Side-chain replacements in a minibinder against a Hyphomicrobiales methyltransferase

The starting design was a helical minibinder of 91 residues that sat against the N-terminal helices of a Hyphomicrobiales methyltransferase.

Target sequence: MLEALKAQMEARTPRLFGLVAGLFNRAAARNSAEPANLLPFLVTPGDRACDIGANNGLFTFWMLRLGVQVEAFEPNPRLARVLDLRFAAARRAGRFRLFACALSDGTGPATLHVPRGLSPLASIDGDFVAHSTAPVDHVTIARRTLDDCIEGRVDFLKIDVEGHEAKVLAGASRLLAESRPTLLVEAEERHHAGAVTALEGLLAPLGYEGFFCADGAVQPLARFDPALHQRPGALNAQGTRVQPGATYVNNFVFIARADRKARFMAWRPGPWLARGRGNSAAD

Starting design: FFDFLFRFLKEREDELDPEDKKVVSKMRELAEDENHRGAFAEFLEEIFGGSSPFDELEKIKEKEAGSEESYKDVIGKIAEILYEEAEEEEE

The predicted pose of the binder on its target:
Amino acid sequence: MLEALKAQMEARTPRLFGLVAGLFNRAAARNSAEPANLLPFLVTPGDRACDIGANNGLFTFWMLRLGVQVEAFEPNPRLARVLDLRFAAARRAGRFRLFACALSDGTGPATLHVPRGLSPLASIDGDFVAHSTAPVDHVTIARRTLDDCIEGRVDFLKIDVEGHEAKVLAGASRLLAESRPTLLVEAEERHHAGAVTALEGLLAPLGYEGFFCADGAVQPLARFDPALHQRPGALNAQGTRVQPGATYVNNFVFIARADRKARFMAWRPGPWLARGRGNSAAD
Amino acid sequence: FFDFLFRFLKEREDELDPEDKKVVSKMRELAEDENHRGAFAEFLEEIFGGSSPFDELEKIKEKEAGSEESYKDVIGKIAEILYEEAEEEEE
Repeated sequence: MLEALKAQMEARTPRLFGLVAGLFNRAAARNSAEPANLLPFLVTPGDRACDIGANNGLFTFWMLRLGVQVEAFEPNPRLARVLDLRFAAARRAGRFRLFACALSDGTGPATLHVPRGLSPLASIDGDFVAHSTAPVDHVTIARRTLDDCIEGRVDFLKIDVEGHEAKVLAGASRLLAESRPTLLVEAEERHHAGAVTALEGLLAPLGYEGFFCADGAVQPLARFDPALHQRPGALNAQGTRVQPGATYVNNFVFIARADRKARFMAWRPGPWLARGRGNSAAD
Repeated sequence: FFDFLFRFLKEREDELDPEDKKVVSKMRELAEDENHRGAFAEFLEEIFGGSSPFDELEKIKEKEAGSEESYKDVIGKIAEILYEEAEEEEE
């Protein structure tokens, strides 16, 4: 019922949805555990970034407020329309561009499997859908590679595509080699055992170092242990939220540029977006 | 919280089309009705917020905790507006 209503609001009242989502996106920064609070340590004004799996625009919103030019990728047509409407002023100013497509290791049509009422959990691979009894909508979308979509220097990639991350990276080999962007990647062992190890295996040969944030500091990726840092019991029954007082690490940072590593290593927990960047009039 | 939300939407009403405004009007009715206010606060967090980023919204939920029945009624009232408009457009 709730997820079906959410989908209808996105489809029928996208302007209202985007305005209220934007209000909540701004307020989310007050929670120091919100991953967007990493952004002041990962990007600088004037950077160009890709928001891959942009959803309703949380990371795009904060990157724009930090003075970053944003290329957003969102295959779900309902969410893509919300993004297009929500960030229209930034688009007209040349600071935002939207690609309504899925990124992968090749080009061509693909079918997006959207569980009814579970819009943010849509998957190209259908992995999440295979564990659900809910009805599924099939939506034909464009599949492209990042290398075909983006030319020139890119400084940062946010990647949250629900288990499709390795294919996105495979389609970005030129961009990774030429631009060396900092990566923030959401990865979950409960979806694919060895998911974090697979990302390291792809990126370490390219000269990337991996990190995560835990225990009040930046940790080297070698210290990541799914049994400690991604316990299923740390999540609610739906697997959508962290239980009060629990820790669940699912965002990983990969860095190939020395100045960006030095900036990130200064990270400490805090509501940095609310504290340091809350004076913008943009939204 | 609700005064803030509806001032924010009022200041931006030129960005809203008529269907948006019908939903906003219903949201205001739910926020002003003591029988629905707590359930509506919970609805907003489930749709947009996850853990509450607003202290005042959390206080409303705690003070005016809605029943399962009132929560379903909030969902139904908003859904009526959205599904009714969909039928009109299809004709």

Binder helices 1 and 2 covered target Leu16, Leu19 and Leu23, while helices 3 and 5 met target Leu2 and Leu5. Several hydrophobic side chains gathered around target Phe24, and acidic ones paired with target Arg12, Arg15 and Arg241. All structures and binding effects were computed, not measured, and could be mistaken. Each step began from the parent sequence, the best design up to that point.

1. The first replacements were F54Y, I75V and E85Q. Binder Phe54 had touched target Phe24 and Ala27, Ile75 had met target Met1, Leu2 and Leu5, and Glu85 had grazed target Arg12. The variant was predicted to bind about as well as the parent sequence, which was retained. Tyr54 kept only target Ala27, Val75 met target Leu5 and Phe128, and Gln85 made no lasting contact. Binder Glu46 lost its salt bridge. These conservative changes may have been tolerated or offset one another.

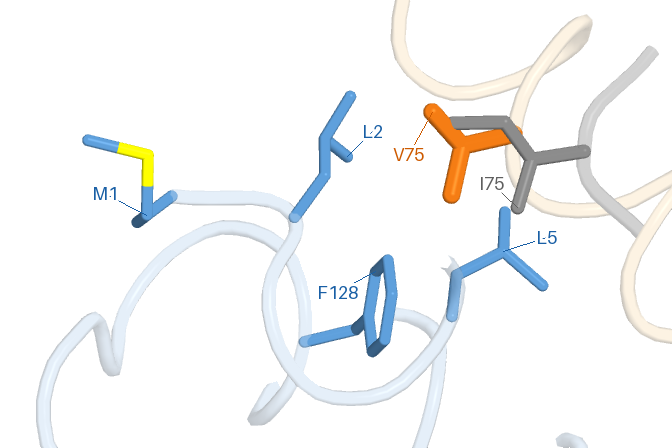
I75V near target Met1, Leu2, Leu5 and Phe128, with the old side chain gray, the new one orange and target residues blue. These views use one predicted model apiece and draw its polar contacts as dashes; the description keeps to bonds found in a majority of the models.

2. F4V, L16V and E46I came together. Binder Phe4 had contacted target Leu23, binder Leu16 had covered target Leu16 and Leu19, and Glu46 had touched target Leu2 while pairing with Arg241. Predicted affinity moved sharply downward. Both valines only skimmed the target, and Ile46 kept target Leu2 without the salt bridge. The shorter side chains probably left the hydrophobic surface poorly covered, although no replacement was isolated.

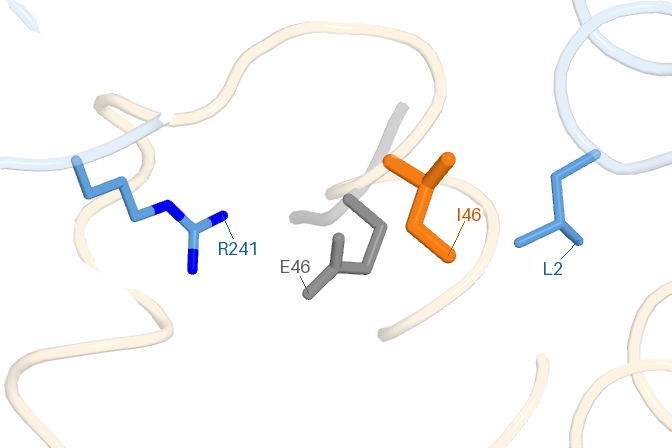
E46I beside target Leu2 and Arg241.

3. This step combined F1Y, F54K and I75V. Both phenylalanines had rested on target Phe24, and Ile75 on the target's N-terminus. Relative to the parent sequence, modelled binding deteriorated. The binder shifted: Tyr1 only brushed target Phe24, Lys54 grazed target Arg241, and Val75 kept just target Leu2. Binder Leu57 also left target Phe24, so poorer burial of that ring was a plausible cause.

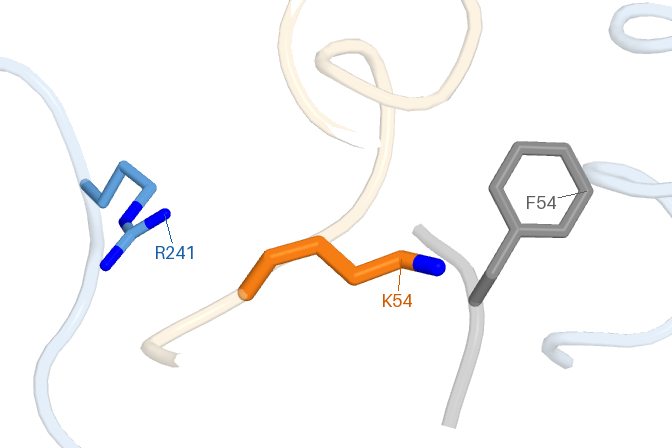
F54K near target Arg241, with the old binder laid onto the new pose.

4. P53H replaced a loop proline that had no stable target contact. Per the model, binding moved upward, and the variant became the parent sequence. His53 hydrogen-bonded to the backbone of target Val242, and binder Leu44 gained contact with target Phe24. The benefit may have come from that bond, which proline cannot donate, or from a loop freer to settle.

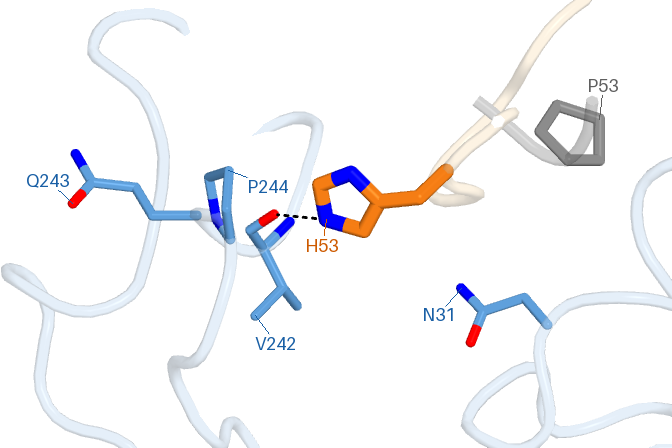
P53H near target Asn31, Val242, Gln243 and Pro244, with the old binder laid onto the new pose.

5. H53E exchanged the histidine bonded to target Val242 for an acid. The variant was expected to bind more loosely. Glu53 lay against target Ala27 and Asn31 instead, and despite new contacts elsewhere, binder Glu46 lost its salt bridge. A carboxylate cannot donate a hydrogen bond, which may explain why it did not stand in for histidine.

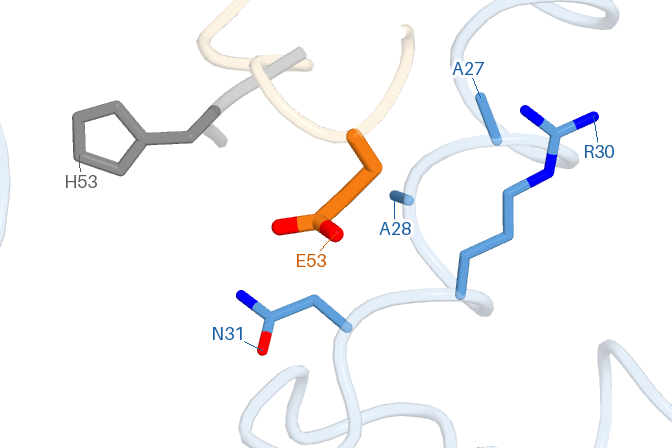
H53E near target Ala27, Ala28, Arg30 and Asn31, with the old binder laid onto the new pose.

6. L44V shortened a helix 3 residue that touched target Phe24. The affinity prediction was a decline from the parent sequence. Val44 still reached that ring, but binder Phe48 lost target Ala21. Valine, branched near the backbone and less suited to helices, may have disturbed the local packing.

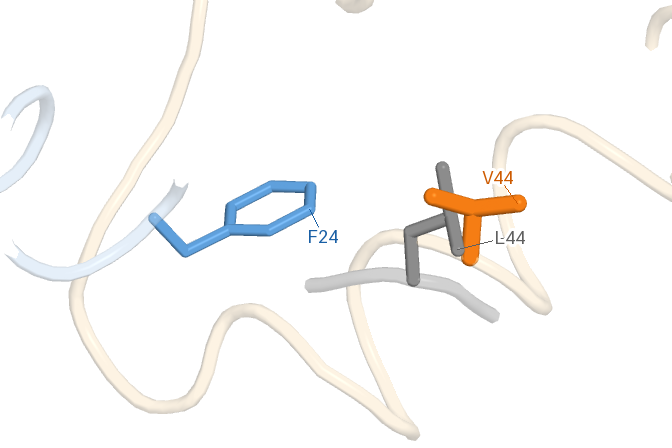
L44V beside target Phe24.

7. G49I placed a bulky side chain just after helix 3, where glycine had grazed target Phe24. This variant was computed to be a far weaker binder. It could not be placed reliably on the target, so its contacts were unknown. The turn possibly needed glycine's small size or unusual backbone angles.

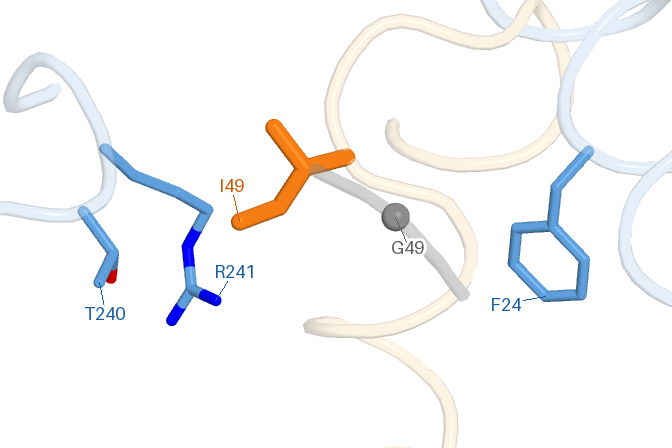
G49I near target Phe24, Thr240 and Arg241, with the variant laid onto the earlier pose.

8. L5Y, Y71L and I78Q were made together. Binder Leu5 had contacted target Val20 and Leu23, Tyr71 had brushed target Leu2, and Ile78 had met target Leu5. Under these replacements, predicted affinity fell steeply. No dependable binding arrangement emerged. Crowding by tyrosine or a polar glutamine facing leucine could have contributed, but the effects were inseparable.

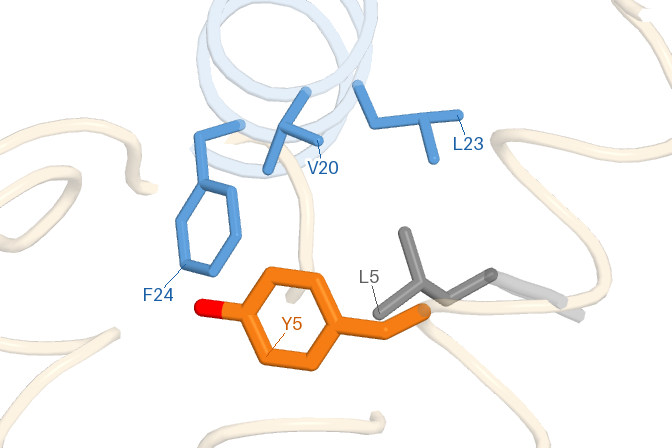
L5Y near target Val20, Leu23 and Phe24, with the variant laid onto the earlier pose.

9. S51T added a methyl group to a loop serine that lightly touched target Thr240 and Arg241. Against the parent sequence, computed binding worsened. Thr51 met target Phe24, and His53 gained target Ala27, Ala28 and Asn31. However, binder Leu44 lost target Phe24 and Glu46 lost its salt bridge, suggesting that the new loop contacts displaced more useful ones.

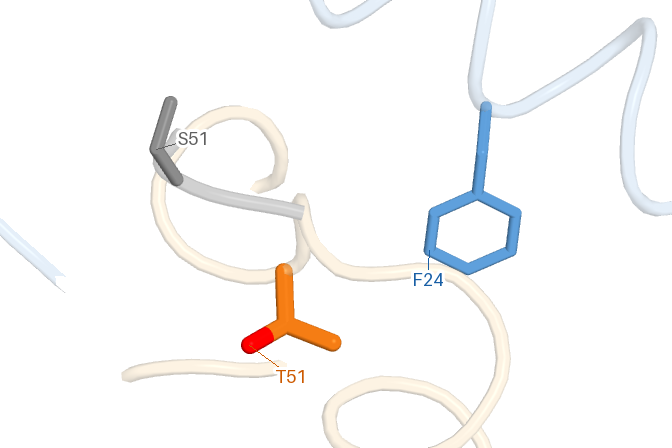
S51T beside target Phe24, with the old binder laid onto the new pose.

10. R12M removed the charge from binder Arg12, which lay in helix 1 against target Leu19. Per the model, binding moved far downward. Met12 kept that contact, but binder Leu9 lost target Leu19 and Ile47 lost target Phe17. These changes did not readily explain so large a drop; the arginine may have helped hold the binder's own helices in position.

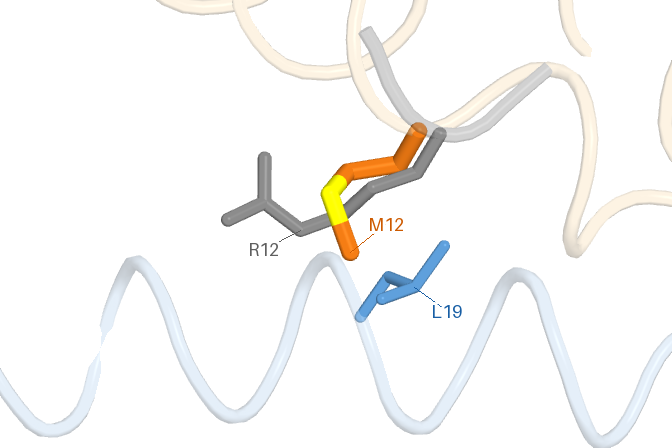
R12M beside target Leu19.

11. F48L, F54L and Y83L turned aromatic residues into leucines. Binder Phe48 had contacted target Phe17, Val20, Ala21 and Phe24; Phe54 had met target Phe24, Ala27 and Ala28; and Tyr83 had touched target Gln8. The variant was predicted to bind much more loosely. Its position on the target was uncertain. Leucines probably could not fill the space of the broad rings, though no single position could be blamed.

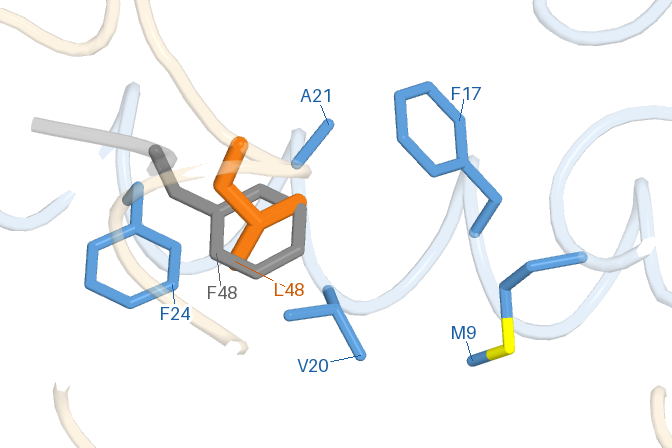
F48L among target Met9, Phe17, Val20, Ala21 and Phe24.

12. G50E put an acid at a loop glycine that skimmed target Thr240 and Arg241. Modelled affinity showed a decline from the parent sequence. Glu50 made a backbone hydrogen bond to target Arg241 but no salt bridge, and binder Glu45 stopped resting against that arginine. The side chain perhaps cost more in loop fit than the bond returned.

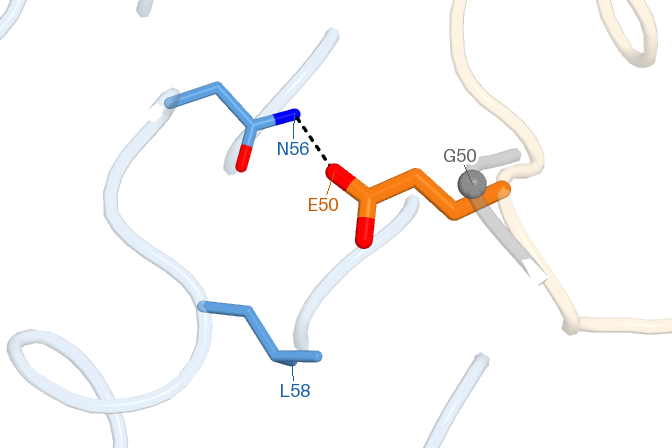
G50E near target Asn56 and Leu58.

13. This step combined L5M, F48Y and I75Q. Binder Leu5 had touched target Val20 and Leu23, Phe48 the target patch from Phe17 to Phe24, and Ile75 target Met1, Leu2 and Leu5. The variant was predicted to be the stronger binder and became the parent sequence. Met5 kept target Leu23, and Gln75 kept target Leu2 and Leu5. Tyr48 retained target Phe17, Val20 and Phe24 and added a backbone-mediated hydrogen bond with target Asn56. Binder Phe43, Ile47 and Ile78 all gained target Met9. The added bond and closer packing plausibly helped, but credit belonged to the set.

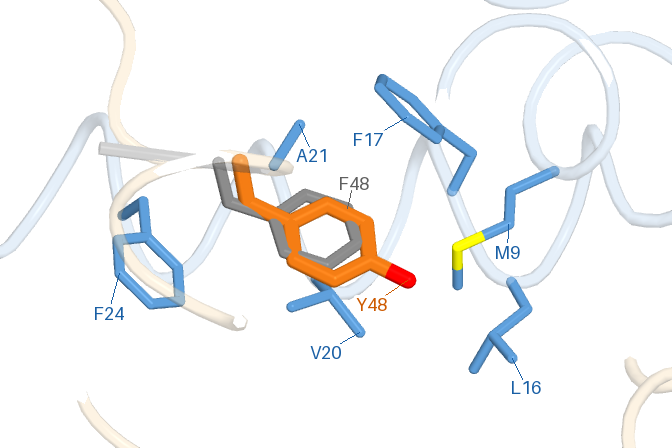
F48Y among target Met9, Leu16, Phe17, Val20, Ala21 and Phe24.

14. A86L enlarged a helix 5 alanine that grazed target Arg12. Expected affinity moved sharply downward. Leu86 found no consistent partner. Despite gains elsewhere, binder Gln75 and Ile78 lost target Leu5, and Gly50 lost its backbone hydrogen bond to target Arg241. The extra bulk may have displaced helix 5.

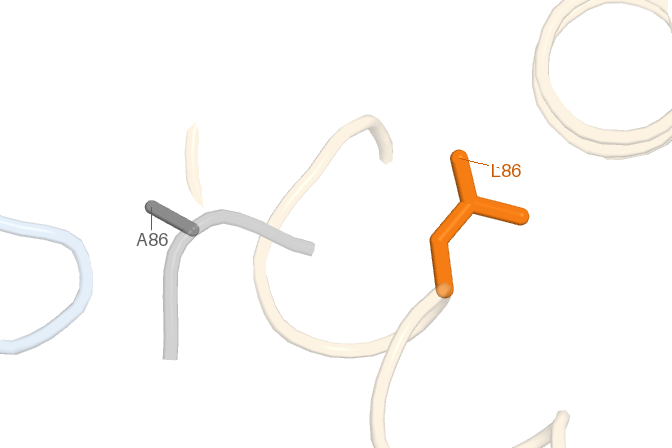
A86L with the old binder laid onto the new pose and no target residue close enough to draw.

The best design overall came from step 13. It carried L5M, F48Y, P53H and I75Q and was predicted to bind better than the start, with a confidently modelled interface.

Final design: FFDFMFRFLKEREDELDPEDKKVVSKMRELAEDENHRGAFAEFLEEIYGGSSHFDELEKIKEKEAGSEESYKDVQGKIAEILYEEAEEEEE

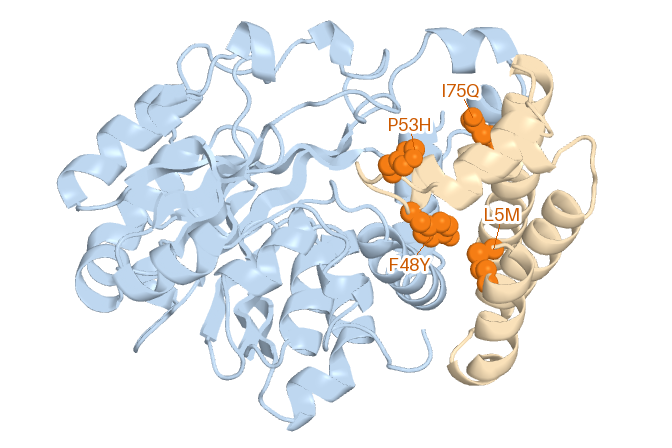
The final complex, with the target pale blue, the binder pale orange and side chains that differ from the start as orange spheres.

The predictions favored broad hydrophobic cover of the target's N-terminal helices. Binder Phe4, Phe8, Leu9 and Leu16 covered target Leu16, Leu19 and Leu23, while binder Phe43, Ile47 and Ile78 surrounded target Met9. Around target Phe24, the preference was for leucine at binder position 44 and aromatic rings at 48 and 54. Acids at 17, 19, 56 and 89 complemented target arginines. Histidine outperformed proline and glutamate at 53, although its hydrogen bond was not evident in the final complex. The predictions also favored keeping binder Arg12, Gly49, Gly50, Ser51 and Ala86, avoiding added bulk at those small residues, and avoiding combinations that stripped large hydrophobic side chains from the interface.